What changes a nanobody's predicted grip on a LysR family regulator

The target is transcriptional regulator LysR family homolog 4 from Gammaproteobacteria, possibly one domain of it.
Target sequence, numbered from its first residue: MDKIRALIVFRRVVELGSFVAAADDLNLSKAAVSRNINELESYLGCPLINRTTRHLHITDNGQLYYQQVCNVLDALKNADQSVIESSHTLKGKLKISAPMSLGIVEINPIICAFMQEHPELTIDW
Starting nanobody, numbered the same way and the first parent: DVQLVESGGGLVQPGGSLRLSCAASESISNILSIAWYRQGPGEQRELVAVITNQDNTHYADSVKGRFTISRDNAKNMVYLLMSNLRPEDTAVYYCNRNDEEPWGQGTQVTVSS

The predicted pose of the binder on its target:
């Protein structure tokens, strides 16, 4: 079982209230969505989504698990993003060569605004 | 059991608009989601749009930007506003709770000049 995939599928089924809509959103077949949910429930040893005759129903365990799954997937996304942002963040020294009479007075508000958005940068004048 | 009855279909010219209605026999406030599906001649039934009881929506790629699903809990109604209709939108349209039997009679939409 790809557990991360199963968590993503589970979260989306809960959010959309529909296996078909989740399948469409994730570009998976309805069968693949159902299989991921079944494997997850088998792994946990309890039902998360009750598929009785006429309704899809999120069980009490399913609602509790959903909250935790959202936290886990958000934490994973934040971990990925922190590395990606570090790679794209303007780090290091930024050397600026400009006429001193103009550069410091006119550039300073622009540099301050830029550094507010990129606090990891240092400027070497 | 909640029954869902489709209405509002008809003949419309390309580029036209039409609003479909889905009337529920019971309160829809606690129904997790209601969806519109369609089935063209000789085709498989496909999802069109979904709305949840929290007003989250999802649209099939083929109708994004042209169709709008909405709900009115006080009237127990779900609507599909279809704009900029094309001949390929010709189908019988159904509303359903989760792609499950039984399906209603549906309402025919025909887009033709």
């Amino acid at each position: 079982m790809d557990k991360i995939r199963a968590l993503i599928v589970f979260r989306r089924v809960v959010e959309l209230g529909s296996f078909v809509a989740a399948a469409d959103d994730l570009n998976l077949s309805k069968a693949a969505v159902s299989r991921n949910i079944n494997e997850l429930e088998s792994y946990l040893g309890c039902p998360l989504i009750n598929r009785t005759t006429r309704h899809l129903h999120i069980t009490d365990n399913g609602q509790l698990y959903y909250q935790q799954v959202c936290n886990v997937l958000d934490a994973l996304k934040n971990a990925d993003q922190s590395v990606i942002e570090s790679s794209h963040t303007l780090k290091g020294k930024l050397k600026i060569s400009a006429p001193m009479s103009l550069g410091i007075v006119e550039i300073n508000p622009i540099i301050c605004a830029f550094m507010q958005e990129h606090p990891e940068l240092t400027i070497d004048w | 059991d909640v029954q869902l009855v489709e209405s509002g279909g008809g003949l419309v010219q390309p580029g036209g608009s039409l609003r479909l209605s889905c009337a529920a026999s019971e309160s829809i406030s606690n129904i997790l989601s209601i969806a519109w599906y369609r089935q063209g001649p000789g085709e498989q039934r496909e999802l069109v749009a979904v709305i949840t009881n929290q007003d989250n929506t999802h649209y099939a790629d083929s109708v994004k930007g042209r169709f709008t699903i909405s709900r009115d809990n006080a009237k127990n109604m779900v609507y599909l506003l279809m704009s900029n209709l094309r001949p390929e939108d010709t189908a019988v349209y159904y509303c359903n709770r989760n792609d499950e039997e039984p399906w209603g009679q549906g309402t025919q939409v025909t887009v033709s000049s």
Every structure and every binding outcome described here is computed by a model; none has been measured.

1. E100 sits in CDR3, the nanobody's third binding loop, and in the parent it lies against the target's R54. The edit is E100R, which turns a negative side chain positive. Does E100R weaken binding? Yes, the model predicts that it does, and the parent stays. No trustworthy pose comes out for R100, so its contacts can't be read. A likely reason is charge: arginine facing arginine should repel, where glutamate could attract.

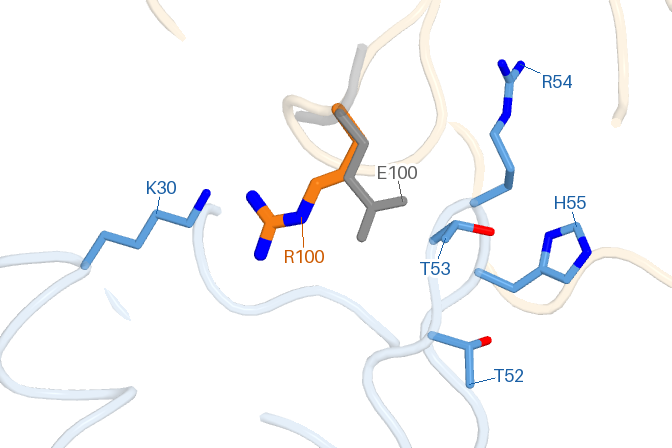
Close-up of E100R with the target's K30, T52, T53, R54 and H55; the old side chain is gray, the new one orange and the target's residues blue. Only one of the repeated predictions is pictured each time, with dashes for its possible hydrogen bonds; the description keeps to bonds found in a majority of the models.

2. S33, in CDR1, rests on the target's G17 and hydrogen-bonds to that residue's backbone. The edit S33T keeps the hydroxyl group and adds one methyl. Predict the direction in which S33T shifts affinity for the target. Downward; affinity likely drops, and by a large margin, so the parent is unchanged. The model offers no dependable placement for T33. Since the hydroxyl is still there, the extra bulk is the probable problem.

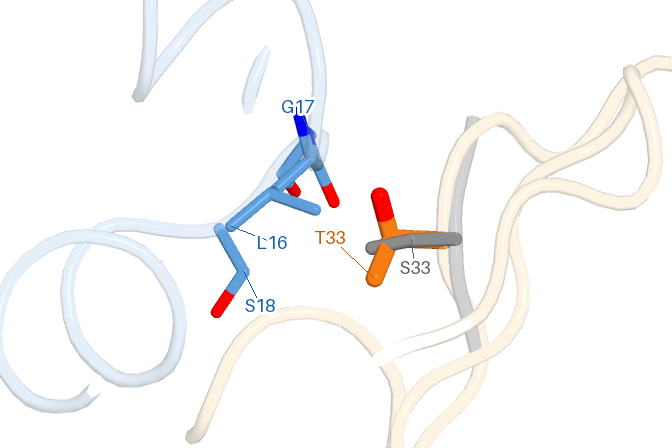
Close-up of S33T beside the target's L16, G17 and S18.

3. P102, near the end of CDR3, only grazes the target's R54. The edit P102D puts a negative charge within reach of that arginine. Would P102D strengthen how the binder grips the target? No, predicted binding stays roughly where it was, and the parent is kept. D102 finds no lasting contact with the target. Nearby, the binder's D99 picks up hydrogen bonds to S18 and to the backbone of F19, and touches S18 as well. Why these gains bring no predicted benefit, the contacts don't say.

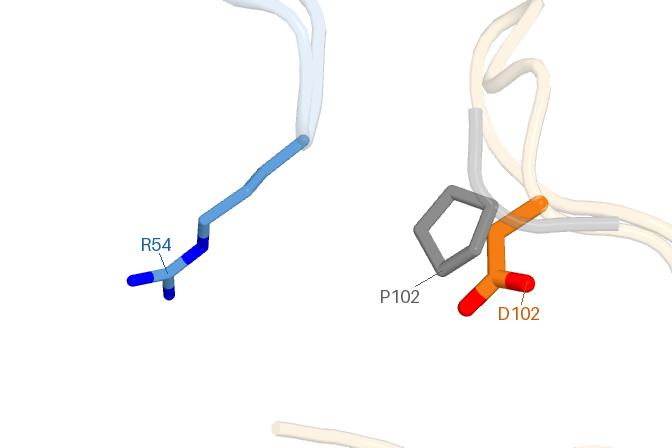
Close-up of P102D with the target's R54.

4. Back to S33, with its hydrogen bond to the backbone of the target's G17. This time the edit is S33G, which removes the side chain altogether. Does S33G weaken binding? Yes, by a wide margin in the model's estimate, and the parent holds its place. G33 has no reliable pose to inspect. Glycine is certainly small enough, but it has no hydroxyl to offer G17, and that loss probably matters.

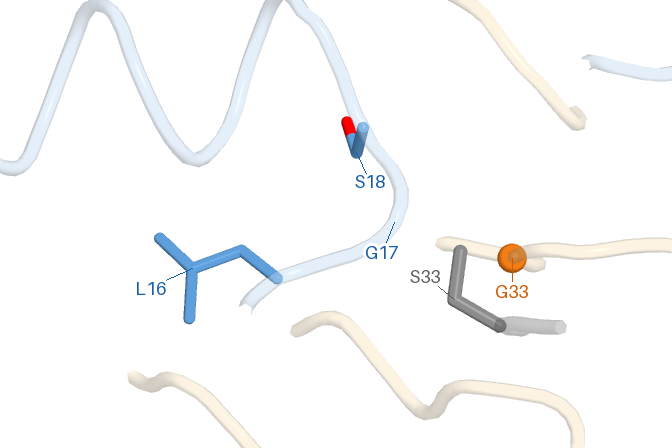
Close-up of S33G beside the target's L16, G17 and S18.

5. The same serine on G17 can also be swapped for something both polar and large: S33H. Predict the direction in which S33H shifts affinity for the target. Downward; the expected drop is again large, and the parent carries on. H33 can't be placed with confidence. Histidine can form hydrogen bonds, so polarity alone seems not to be enough; its ring is probably too big for a spot that serine fills.

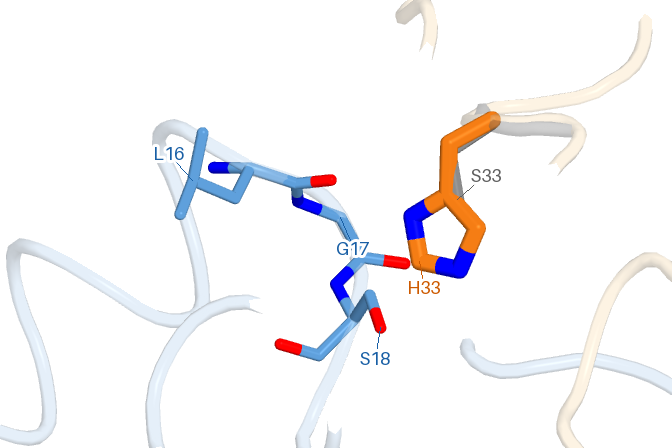
Close-up of S33H beside the target's L16, G17 and S18.

6. N56, in CDR2, makes only light contact with the target's E15. The edit N56G strips away its polar side chain. Would N56G strengthen how the binder grips the target? No, the model expects a weaker grip, and the parent remains. There is no settled pose for G56. Losing the polar amide may be part of the cause, though so light a contact explains little by itself.

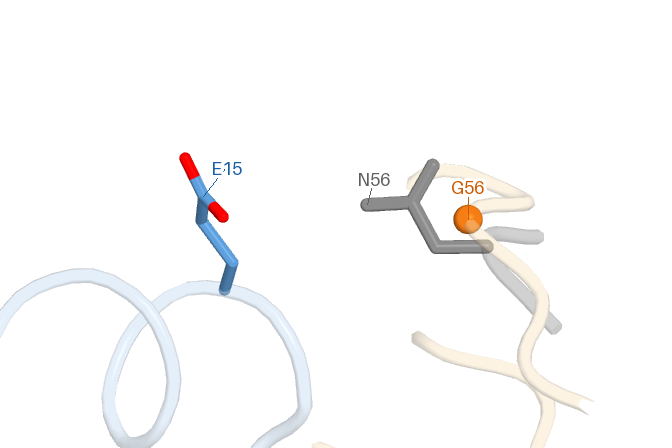
Close-up of N56G with the target's E15.

7. At the same N56, near the target's E15, the edit N56H keeps a polar side chain but makes it larger. Does N56H weaken binding? Yes, it is predicted to, and the parent stays in place. H56 is left without a pose worth trusting. Perhaps the ring is too bulky here, but the old residue's faint contact gives that idea only modest support.

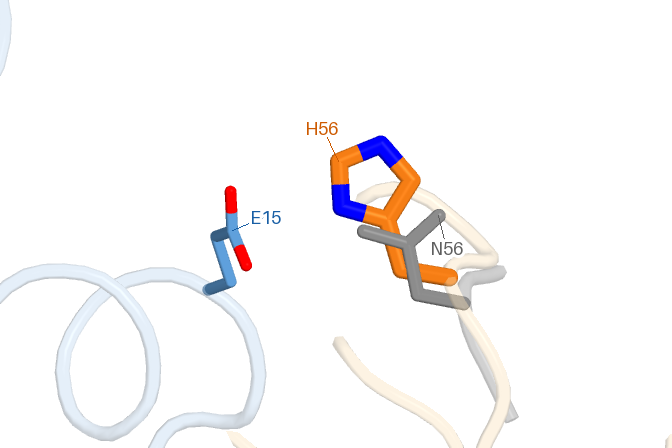
Close-up of N56H with the target's E15.

8. D99, in CDR3, lies against the target's V20 and forms a salt bridge, an attraction between opposite charges, with the target's K30. The edit D99S leaves a small polar residue with no charge. Predict the direction in which D99S shifts affinity for the target. Downward; affinity likely falls a long way, and the parent is retained. S99 gets no dependable pose. Serine can still hydrogen-bond but can't pair with a lysine's charge, which is the plainest explanation.

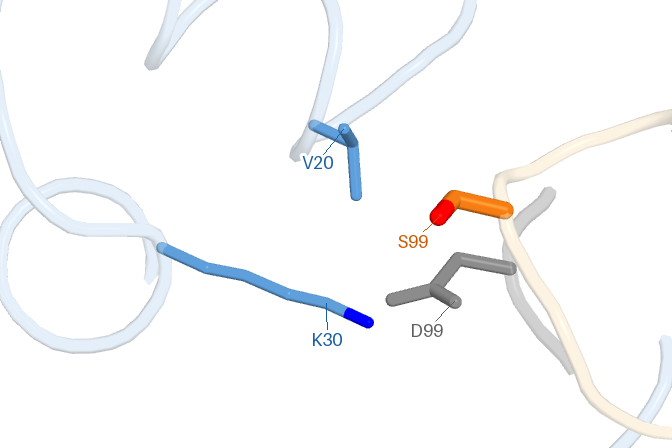
Close-up of D99S with the target's V20 and K30.

9. Now D99, still paired with K30 and touching V20, meets a very different replacement: D99W, large and aromatic. Would D99W strengthen how the binder grips the target? No, the computed grip is far weaker, and the parent is unchanged. The model can't settle where W99 goes. Tryptophan brings plenty of surface but no negative charge, so it probably can't stand in for aspartate beside K30.

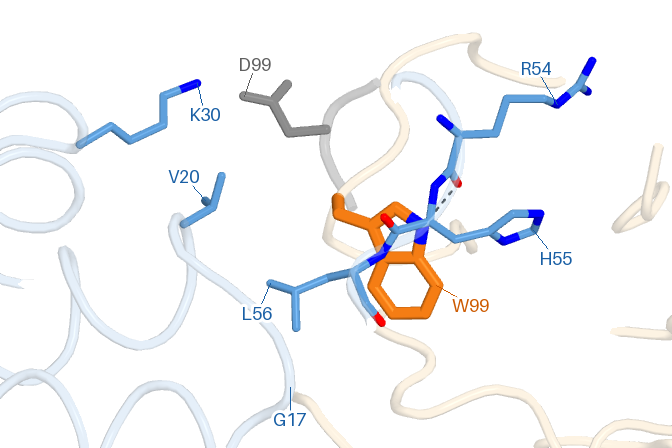
Close-up of D99W with the target's G17, V20, K30, R54, H55 and L56.

10. H58, in CDR2, touches the target's L16, A21, D24 and D25, and hydrogen-bonds to D24. The edit H58E swaps the ring for a negatively charged chain. Does H58E weaken binding? Yes, and severely, according to the prediction; the parent continues. E58 has no reliable pose. The likely trouble is a negative charge set among the target's own acidic residues, D24 and D25, where histidine could sit and share a hydrogen bond.

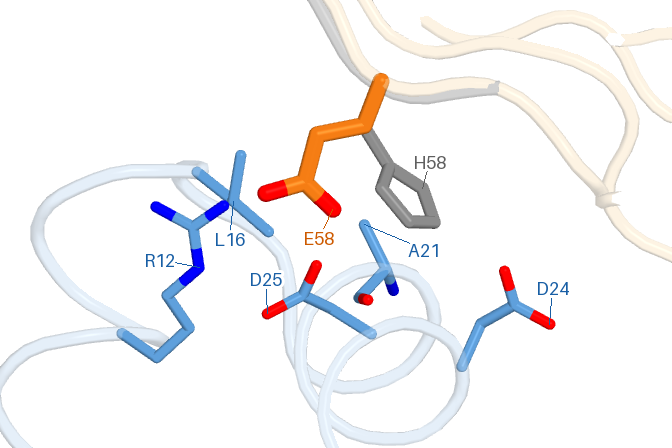
Close-up of H58E with the target's R12, L16, A21, D24 and D25.

11. R97, in CDR3, lies on the target's H55 and hydrogen-bonds to it. The edit R97K keeps the positive charge on a slimmer side chain. Predict the direction in which R97K shifts affinity for the target. Upward; affinity likely rises, and this mutant becomes the new parent. Yet K97 merely brushes R54 and H55, and the old hydrogen bond is gone. The contacts therefore don't explain the gain.

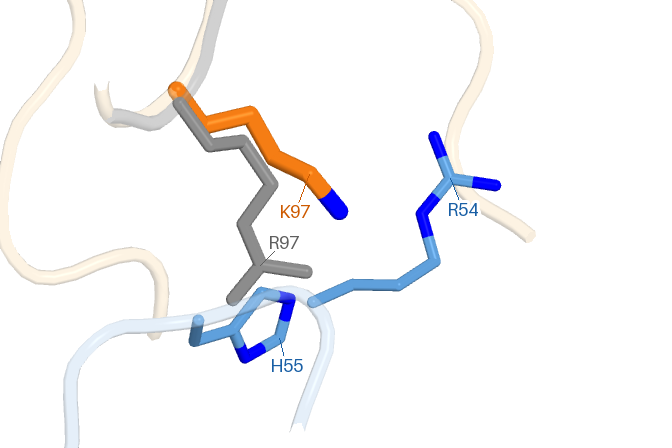
Close-up of R97K with the target's R54 and H55.

12. In the new parent, K97 has just those passing contacts with the target's R54 and H55. The edit K97Q exchanges its charge for a neutral amide. Would K97Q strengthen how the binder grips the target? No, modelled binding stays about level, so K97 is kept. Q97 does form hydrogen bonds to H55 and to the backbone of R54. Possibly these offset whatever lysine's charge contributes, leaving no net change.

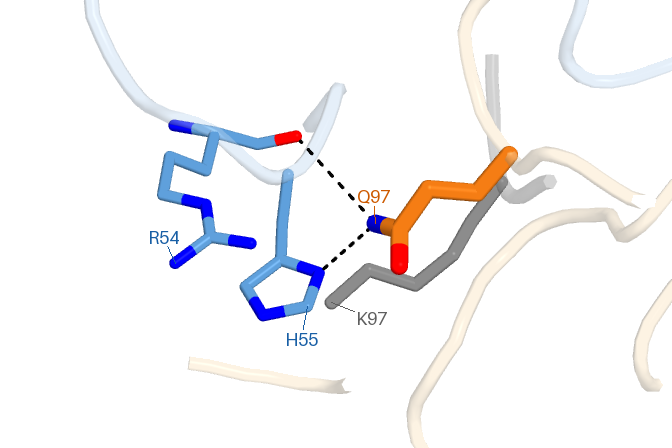
Close-up of K97Q with the target's R54 and H55.

13. In this parent, P102 has no lasting contact with the target. The edit P102W puts a large aromatic side chain there. Does P102W weaken binding? No, it strengthens it greatly, by the model's reckoning, and the mutant becomes the parent. W102 itself touches R54 only lightly. Elsewhere, the binder's Y37 now rests on V20, while D99 gives up its salt bridge with K30 and gains contact and a hydrogen bond with S18. The broad aromatic surface may help steady this region, but its own slight contact can't account for so large a gain.

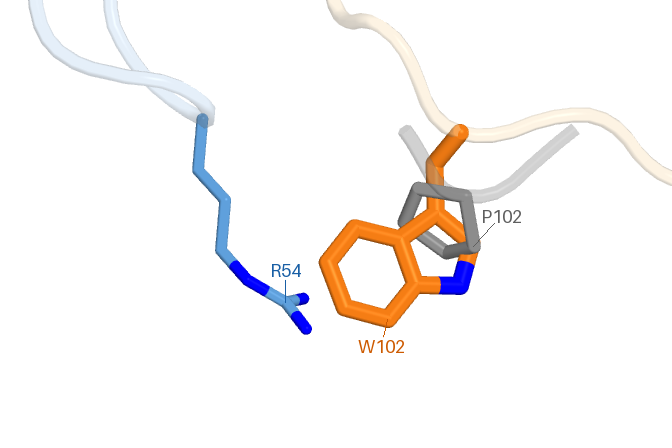
Close-up of P102W with the target's R54.

14. D99 now works differently: it hydrogen-bonds to S18 and to the backbones of F19 and V20, and touches S18, V20 and L56, all on the target. Here D99W is tried again, in this new setting. Predict the direction in which D99W shifts affinity for the target. Downward; a large loss is expected, and the parent stands. The whole pose changes, with W99 against E15, L16 and G17 and hydrogen-bonded to the backbone of V14. Tryptophan probably can't replace aspartate's compact set of hydrogen bonds.

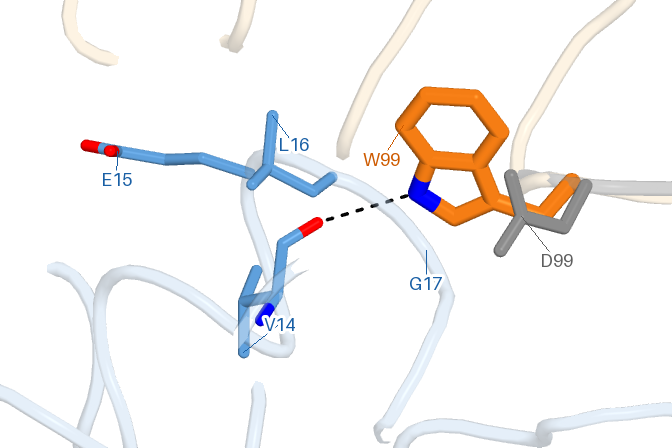
Close-up of D99W with the target's V14, E15, L16 and G17, the old binder laid onto the new pose.

15. N98, in CDR3, just skims the target's L56. The edit N98D is almost the same size but adds a negative charge. Would N98D strengthen how the binder grips the target? Yes, the prediction is for stronger binding, and this mutant becomes the parent. D98 now lies against H55 and L56. The binder's E101 also gains contact with T53 and a hydrogen bond between the two backbones, while D99 loses its bond to the backbone of V20. A negative charge plausibly suits a surface that includes the basic R54, though the neighbors' shifts may contribute too.

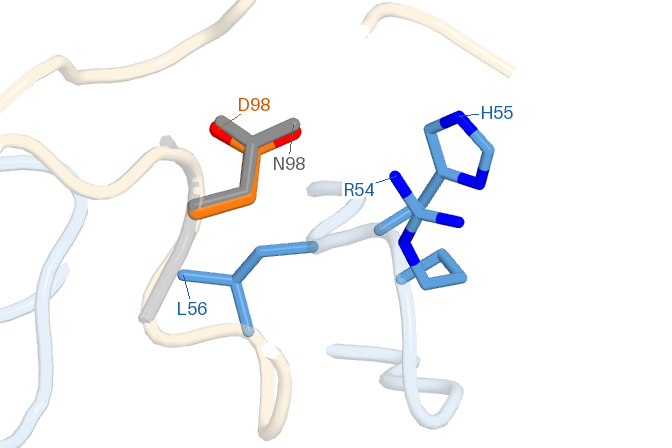
Close-up of N98D with the target's R54, H55 and L56.

16. D55, in CDR2, has no lasting contact with the target. The edit D55G removes its charged side chain. Does D55G weaken binding? No, predicted binding looks unaffected, and the parent is kept. G55 makes no lasting contact either, which fits: a side chain that doesn't reach the target has little there to lose.

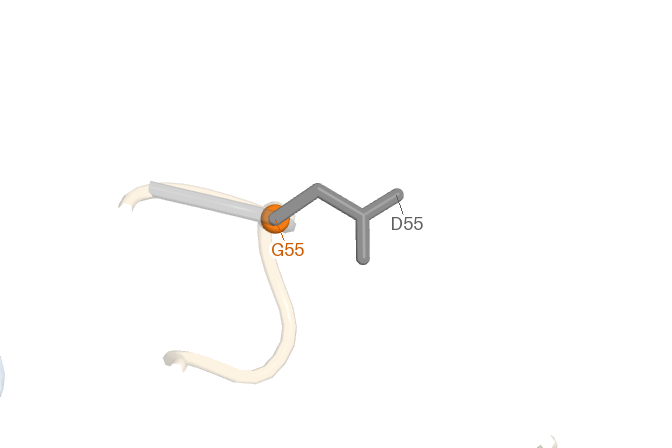
Close-up of D55G, with no target residue near enough to be drawn.

The best design overall is the N98D mutant, which carries R97K/P102W/N98D and is predicted to bind far better than the starting nanobody.
Its sequence: DVQLVESGGGLVQPGGSLRLSCAASESISNILSIAWYRQGPGEQRELVAVITNQDNTHYADSVKGRFTISRDNAKNMVYLLMSNLRPEDTAVYYCNKDDEEWWGQGTQVTVSS

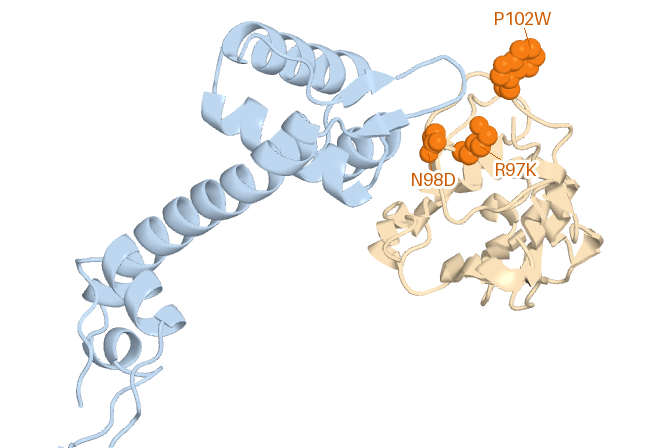
The whole final complex, target pale blue and binder pale orange, with the side chains that differ from the start shown as orange spheres.

What does this target want from a binder? The predictions favor a small hydroxyl side chain at S33, on the target's G17: threonine, glycine and histidine all fare far worse. They favor aspartate at D99, whether it pairs with K30 or hydrogen-bonds around S18 and F19; neither serine nor tryptophan replaces it. At H58, histidine suits the patch around L16, A21 and D24, and an added negative charge there is best avoided.

Around R54, the binder does well with acidic residues. E100 ends in a salt bridge with R54, and reversing its charge is predicted to hurt. N98D helps nearby, but acid isn't welcome for its own sake, since P102D gains nothing. Position 102 favors tryptophan, for reasons the contacts only partly show. Position 97 is more forgiving: lysine is predicted to beat arginine, and glutamine matches lysine.

N56 is best left as asparagine, which in the final model hydrogen-bonds to the backbone of E15. L32 and L47 supply greasy contact, with L56 and I58 and with V20 and A21 respectively, but no edit tests them. D55 lies outside the contacts, and trimming it to glycine appears to cost nothing.